Engineer: How can a binder cover greasy methionine, leucine and phenylalanine side chains while accommodating the acidic groups beside them? That is the problem at this site on a polymerase nucleotidyl transferase domain-containing protein from Enterobacteriaceae.

The target sequence is: MMNLSVITEAVCDIILEHCLYGVRVYLFGSALKSIDEANDIDILIVGYVPDVILLRMKINKLQLILPIHLMIISDMEELELDFIENVGGRLLSF

The starting 67-residue minibinder is: SRAALLQILDHLLAQIDPEEPNAEELAAIVKRVKAGEATEADIERARRDGSPDAKLLLTIYNKLQQQ

Structure prediction before any mutation:
């Protein structure tokens, strides 16, 4: 059984190193309630991601038990949607 | 605005991973939402999907209905 905080910390470290000028990173979906019952880990990145393919490859190398699903939206898209609040996203450490 | 929401649908469509088992069906629903042709069945299917892409689609759809 993997610890949610360990998983999210590892994923966030990779994201924040990749995105030098800063992004906001949130957890949403079923893992917020129970990692043991979740089918995947849903991560929202709000901001600019320079090379999405490379970022996905780096995260896939963690070889976590659960898939990591990355959703990426810009700051302007979030302003239009208020997606974080709509899905109840939790800000991860930064 | 409606134009901004439609552009976000285009970005969503580009983001859907074609290797996901439900990607083709979800992409088709995204296209029908963009065209104003989505049915109640399409929306219910997106709700059952529950994926991050489906959640974003439903968020955009609800905003479009408020226009």
């Amino acid at each position: 059984m993997m610890n949610l905080s360990v998983i999210t910390e590892a994923v966030c470290d990779i994201i924040l190193e990749h995105c030098l000028y800063g992004v906001r990173v949130y957890l949403f979906g079923s893992a917020l309630k129970s990692i043991d019952e979740a089918n995947d880990i849903d991560i929202l990145i709000v901001g600019y991601v320079p090379d999405v393919i490379l970022l996905r490859m780096k995260i896939n190398k963690l070889q976590l038990i659960l898939p990591i699903h990355l959703m990426i939206i810009s700051d302007m898209e979030e302003l239009e949607l208020d997606f974080i609040e709509n899905v109840g996203g939790r800000l991860l450490s930064f | 605005s409606r134009a901004a929401l439609l552009q976000i649908l285009d970005h969503l469509l580009a983001q859907i991973d074609p290797e996901e088992p439900n990607a083709e069906e979800l992409a088709a629903i995204v296209k029908r939402v963009k065209a104003g042709e989505a049915t109640e069945a399409d929306i219910e299917r997106a709700r059952r999907d529950g994926s991050p892409d489906a959640k974003l689609l439903l968020t955009i759809y609800n905003k479009l209905q408020q226009q």

Analyst: Every structure and outcome here is computed rather than measured, with effects judged by comparing predicted interfaces.

Engineer: The first step changes binder leucine 56 to glutamate. Is that an upgrade?

Analyst: No, it's a large predicted downgrade. Leu56, on helix 4, rests against target Met71 and Phe83, and the variant has no reliable placement. Burying a charge against those nonpolar groups is probably costly.

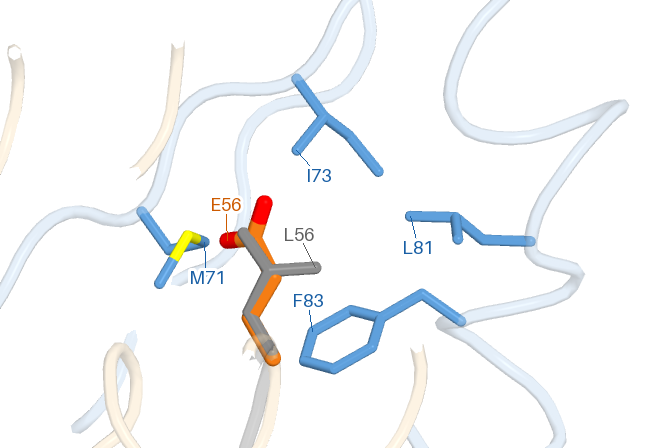
Leucine 56 to glutamate, overlaid on the earlier pose, with the old side chain gray, the new orange, and target residues including Met71 and Phe83 blue. Throughout, dashed lines are the polar contacts of just the one model drawn; the text goes by what most predictions agree on, which may be fewer bonds.

Engineer: After leucine 5 to phenylalanine, does it bind more or less avidly?

Analyst: Far less avidly, by prediction. Leu5, on helix 1, lies against target Glu80. With phenylalanine no convincing complex forms, perhaps because the rigid ring fits poorly.

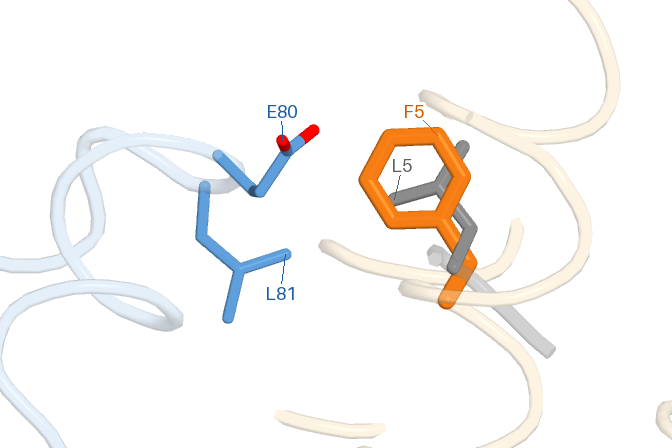
Leucine 5 to phenylalanine, near target Glu80 and Leu81.

Engineer: Does isoleucine 8 to alanine damage binding?

Analyst: It doesn't; predicted binding improves, and this becomes the working design. Ile8, on helix 1, touches target Glu77, Glu80 and Leu81. Alanine keeps only Glu77, but binder His11 now nestles against that glutamate too. A smaller side chain may let the helix settle better.

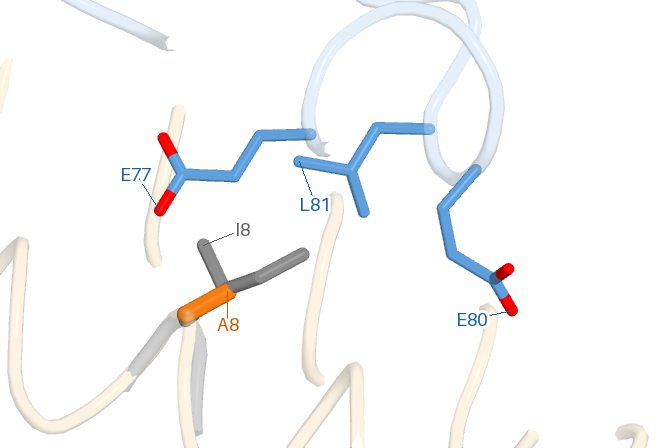
Isoleucine 8 to alanine, near target Glu77, Glu80 and Leu81.

Engineer: Is glutamine 15 to glutamate, with proline 52 to lysine, worse than the working design?

Analyst: Yes, it's predicted to be far worse, with no dependable pose. Gln15, on helix 1, hydrogen-bonds to the backbone of target Ile72, while Pro52, on helix 4, meets target Phe28, Asp42 and His69. Glutamate lacks glutamine's hydrogen-bond donor and lysine adds length and charge, so either could be responsible.

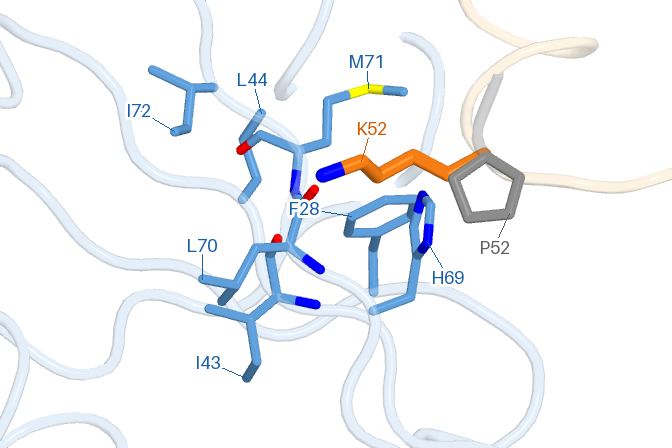
Proline 52 to lysine, overlaid on the earlier pose near target Phe28 and His69.

Engineer: What happens with isoleucine 60 to tyrosine?

Analyst: Predicted binding falls sharply. Ile60, on helix 4, sits against target Leu81. Tyrosine leaves the docking uncertain, suggesting too little room for its ring.

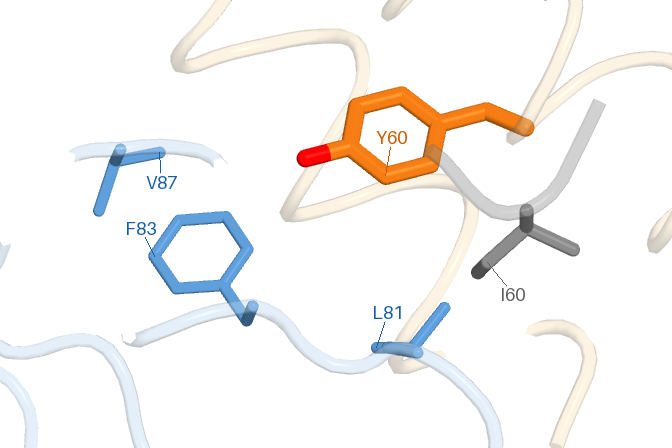
Isoleucine 60 to tyrosine, near target Leu81, Phe83 and Val87.

Engineer: Is lysine 63 to tyrosine an upgrade?

Analyst: No, it's a steep computed downgrade. Lys63, on helix 4, leans on target Leu81, presumably through its flexible hydrocarbon stem. The variant finds no clear position; a stiff ring may be a poor substitute.

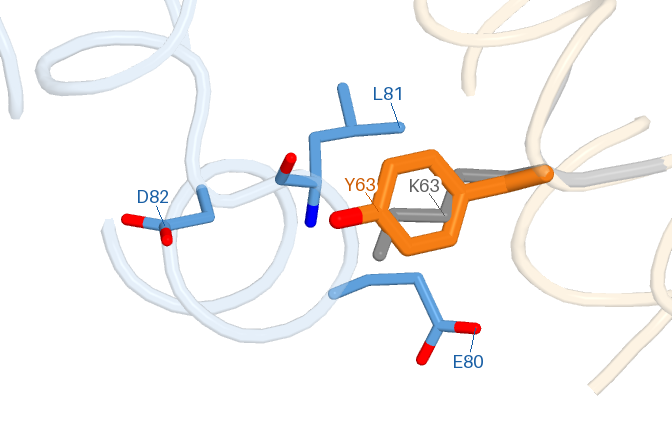
Lysine 63 to tyrosine, overlaid on the earlier pose near target Glu80, Leu81 and Asp82.

Engineer: And after lysine 63 to glutamate, is binding more or less avid?

Analyst: Much less avid, as modelled. The Leu81 contact gives way to an unresolved complex. Reversing the charge near target Glu80 plausibly brings repulsion.

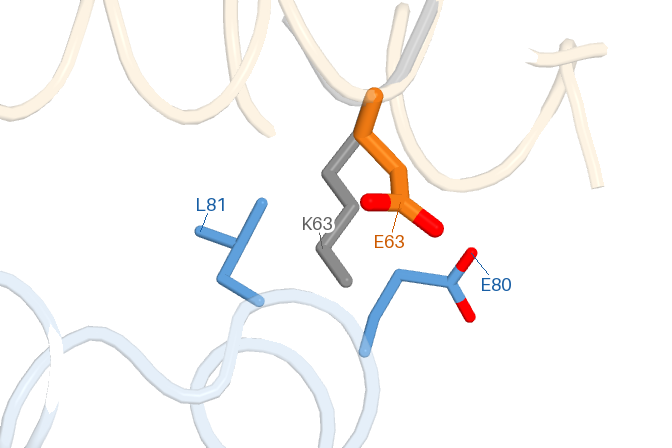
Lysine 63 to glutamate, overlaid on the earlier pose near target Glu80 and Leu81.

Engineer: Does glutamine 15 to arginine, with aspartate 53 to glutamate, damage binding?

Analyst: It does; predicted binding suffers badly, and no trustworthy pose remains. Asp53, on helix 4, only grazes target His69 and Met71. Losing Gln15's backbone bond to target Ile72 may matter, but neither replacement is tested alone.

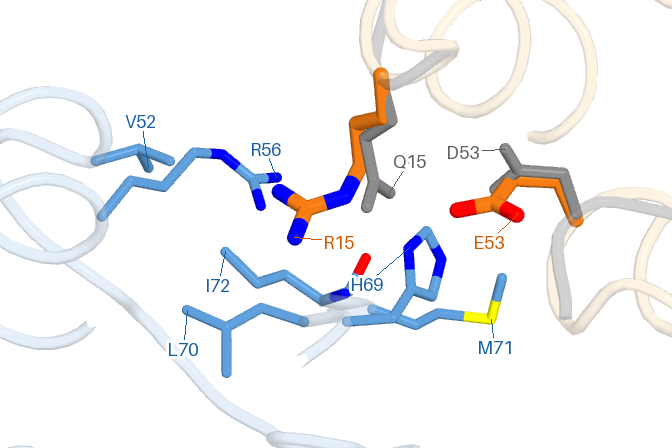
Glutamine 15 to arginine and aspartate 53 to glutamate, overlaid on the earlier pose near target His69, Met71 and Ile72.

Engineer: Is threonine 59 to isoleucine, with lysine 63 to asparagine, worse?

Analyst: Yes, far worse in prediction, with no settled arrangement. Thr59, on helix 4, touches target Leu81 and Phe83 and hydrogen-bonds to Asn86. Isoleucine lacks that hydroxyl, and asparagine may not reach Leu81 as Lys63 does; either could contribute.

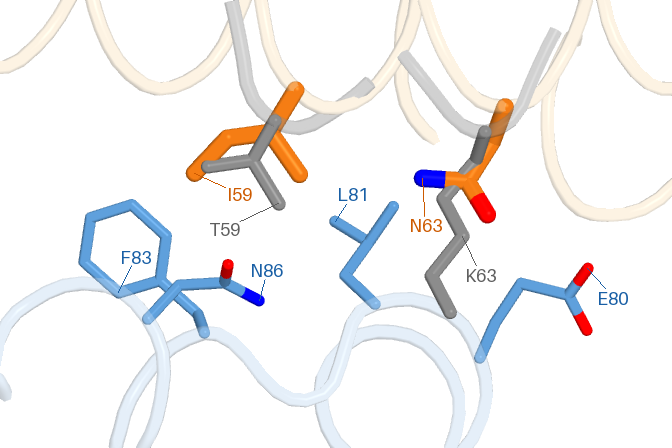
Threonine 59 to isoleucine and lysine 63 to asparagine, near target Leu81, Phe83 and Asn86.

Engineer: What happens with alanine 8 to threonine plus isoleucine 60 to leucine?

Analyst: Computed binding decreases. The positions still touch target Glu77 and Leu81, respectively, but binder His11 loses its packing against Glu77. Renewed bulk at position 8 may be the cause, though leucine could share the blame.

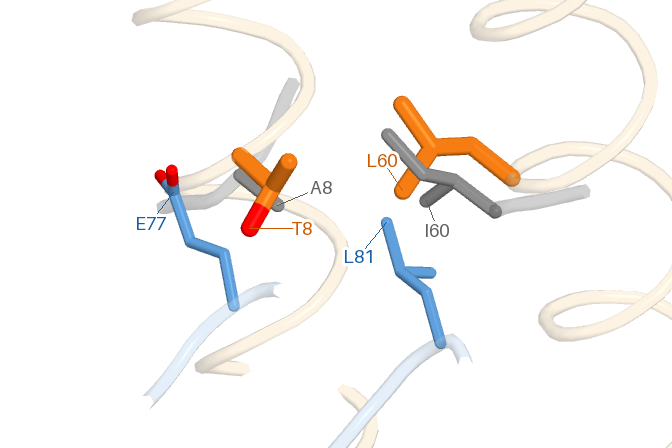
Alanine 8 to threonine and isoleucine 60 to leucine, near target Glu77 and Leu81.

Engineer: Is leucine 56 to methionine, with asparagine 62 to aspartate, an upgrade?

Analyst: Yes, a predicted upgrade, and both join the working design. Met56 keeps target Met71 and Phe83 and also reaches Ile73, while binder Ala4 gains contact with target Glu80. Position 62, on helix 4, has no consistent contact either way. Methionine's flexible reach is a plausible explanation, though not isolated.

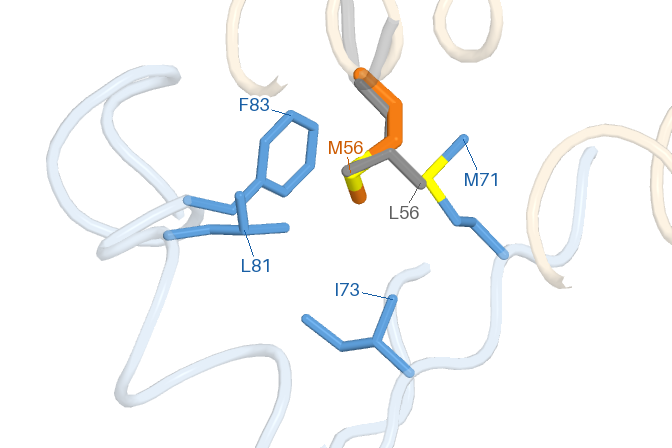
Leucine 56 to methionine, near target Met71, Ile73 and Phe83.

Engineer: After histidine 11 to arginine and lysine 63 to arginine, does it bind more or less avidly?

Analyst: Less avidly, the prediction suggests. On helix 1, Arg11 trades histidine's hydrogen bond to target Glu77 for a salt bridge and touches Ile73. Arg63 keeps target Leu81 and bonds to Glu80's backbone. Binder Ala8 gains contact with Glu77, but binder Lys55 loses target Phe83. These mostly added contacts don't readily explain the decline.

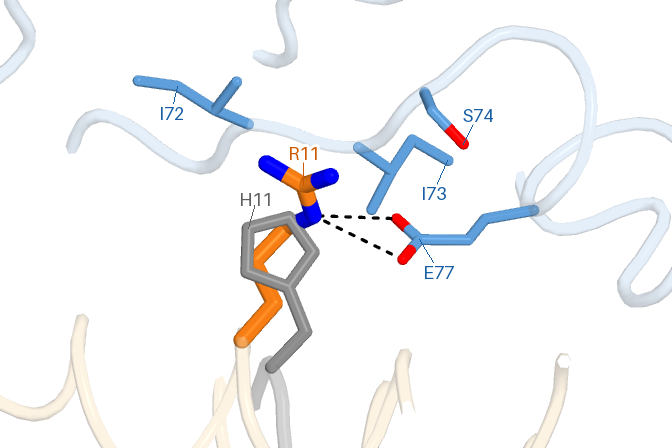
Histidine 11 to arginine, near target Ile73 and Glu77.

Engineer: Does histidine 11 to leucine, with aspartate 53 to leucine, damage binding?

Analyst: It does; modelled binding suffers greatly, and the binder's placement becomes doubtful. Leucine cannot make His11's hydrogen bond to target Glu77. Asp53 merely brushes target Met71, but removing its charge could also matter.

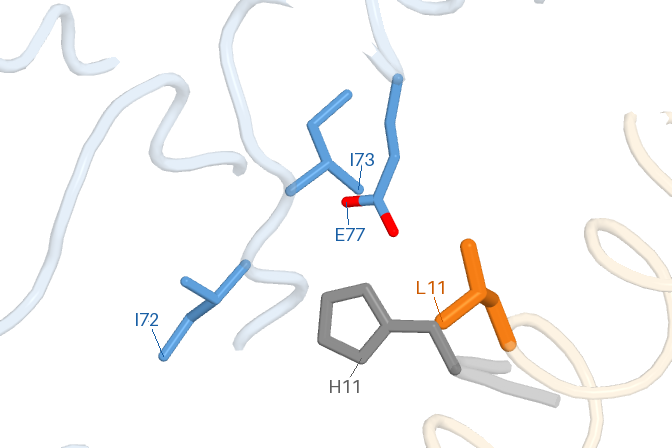
Histidine 11 to leucine, near target Ile72, Ile73 and Glu77.

Engineer: Is arginine 2 to leucine worse than the working design?

Analyst: No, they're predicted to be comparable, so Arg2 stays. Neither side chain at this helix 1 position consistently meets the target.

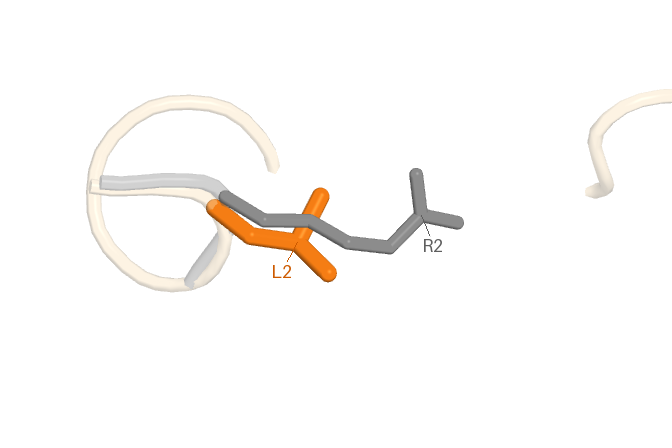
Arginine 2 to leucine, with no target residue close enough to draw.

Engineer: What happens in the step combining leucine 26 to isoleucine with proline 52 to alanine?

Analyst: Predicted binding increases, and both are carried forward. Position 26, on helix 2, makes no lasting target contact before or after. Ala52 keeps target Phe28 but releases Asp42 and His69, and binder loop residue Glu20 now hydrogen-bonds to His69. Alanine may make room for that bond, though the replacements' effects aren't separated.

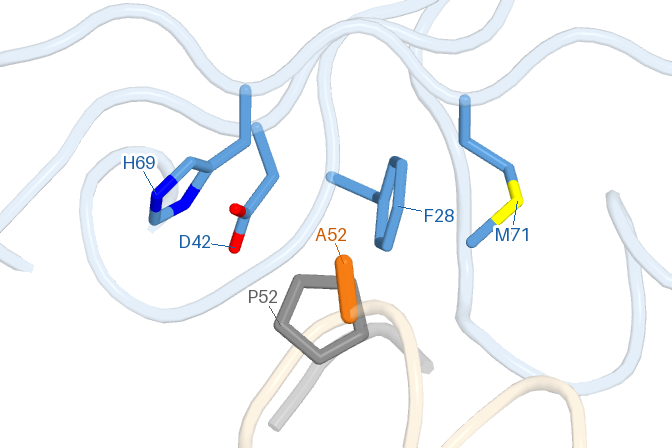
Proline 52 to alanine, near target Phe28, Asp42 and His69.

Engineer: Is serine 1 to tyrosine, with threonine 59 to tyrosine, an upgrade?

Analyst: No, it's a severe predicted downgrade, without a credible complex. Ser1, at the binder's tip, bonds to target Glu80 through its own backbone, which tyrosine could also do. Crowding at Thr59's seat among target Leu81, Phe83 and Asn86 seems likelier, but is unproven.

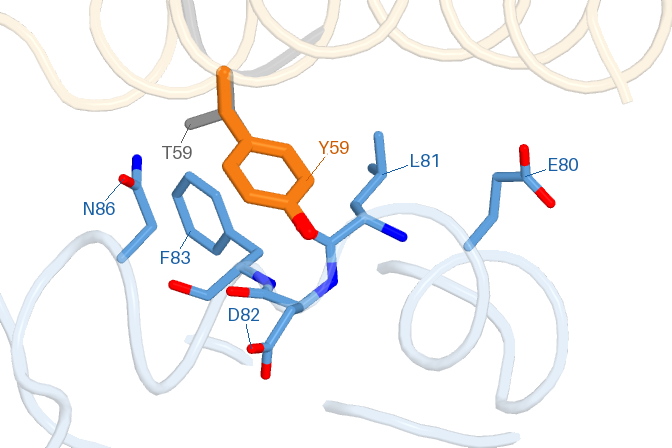
Threonine 59 to tyrosine, overlaid on the earlier pose near target Leu81, Phe83 and Asn86.

Engineer: After leucine 5 to isoleucine and alanine 38 to serine, is binding more or less avid?

Analyst: Less avid, as computed. Ile5 only skims target Glu80, where leucine sits snugly, and loop position 38 has no stable contact in either form. Branching nearer the backbone may loosen position 5's fit, although serine could contribute.

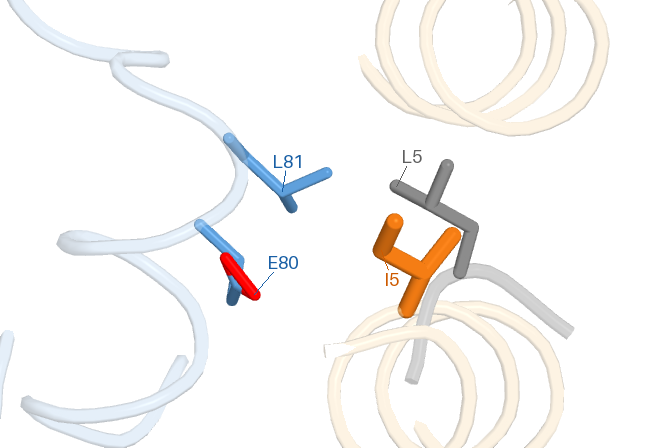
Leucine 5 to isoleucine, near target Glu80 and Leu81.

Engineer: Which design is best overall?

Analyst: The one combining isoleucine 8 to alanine, leucine 26 to isoleucine, proline 52 to alanine, leucine 56 to methionine and asparagine 62 to aspartate. It is predicted to bind far better than the start, with a confidently modelled interface.

Its sequence is: SRAALLQALDHLLAQIDPEEPNAEEIAAIVKRVKAGEATEADIERARRDGSADAKMLLTIYDKLQQQ

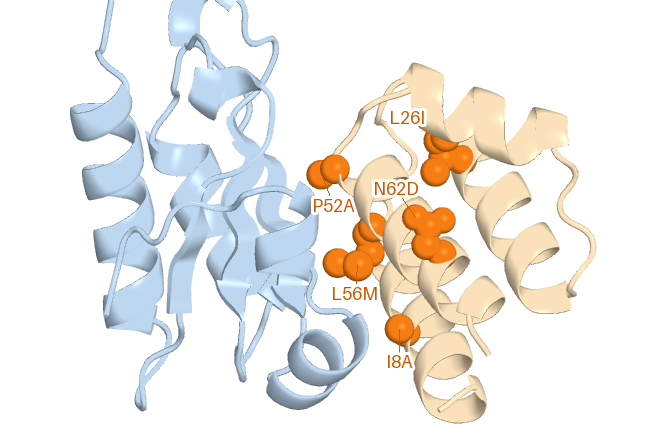
The final complex, with the target pale blue, the binder pale orange, and side chains differing from the start as orange spheres.

Engineer: So what does this target want from a binder?

Analyst: The predictions favor helix 4 covering the greasy patch: flexible, nonpolar Met56 against target Met71 and Phe83, small Ala52 against Phe28, Lys55 across Phe28, Phe83 and Val87, and Ile60 and Lys63 against Leu81. On helix 1, they favor leucine at 5 and little bulk at 8.

They also favor surrounding hydrogen bonds, from binder His11, Gln15, Glu20 and Thr59 to target Glu77, the Ile72 backbone, His69 and Asn86, respectively. The preferences at 11, 15, 52 and 59, and for methionine at 56, rest on paired replacements and are less certain.

They disfavor aromatic rings at binder positions 5, 60 and 63, possibly also 59, and glutamate at 56 or 63. Fit appears to matter more than simply adding contacts.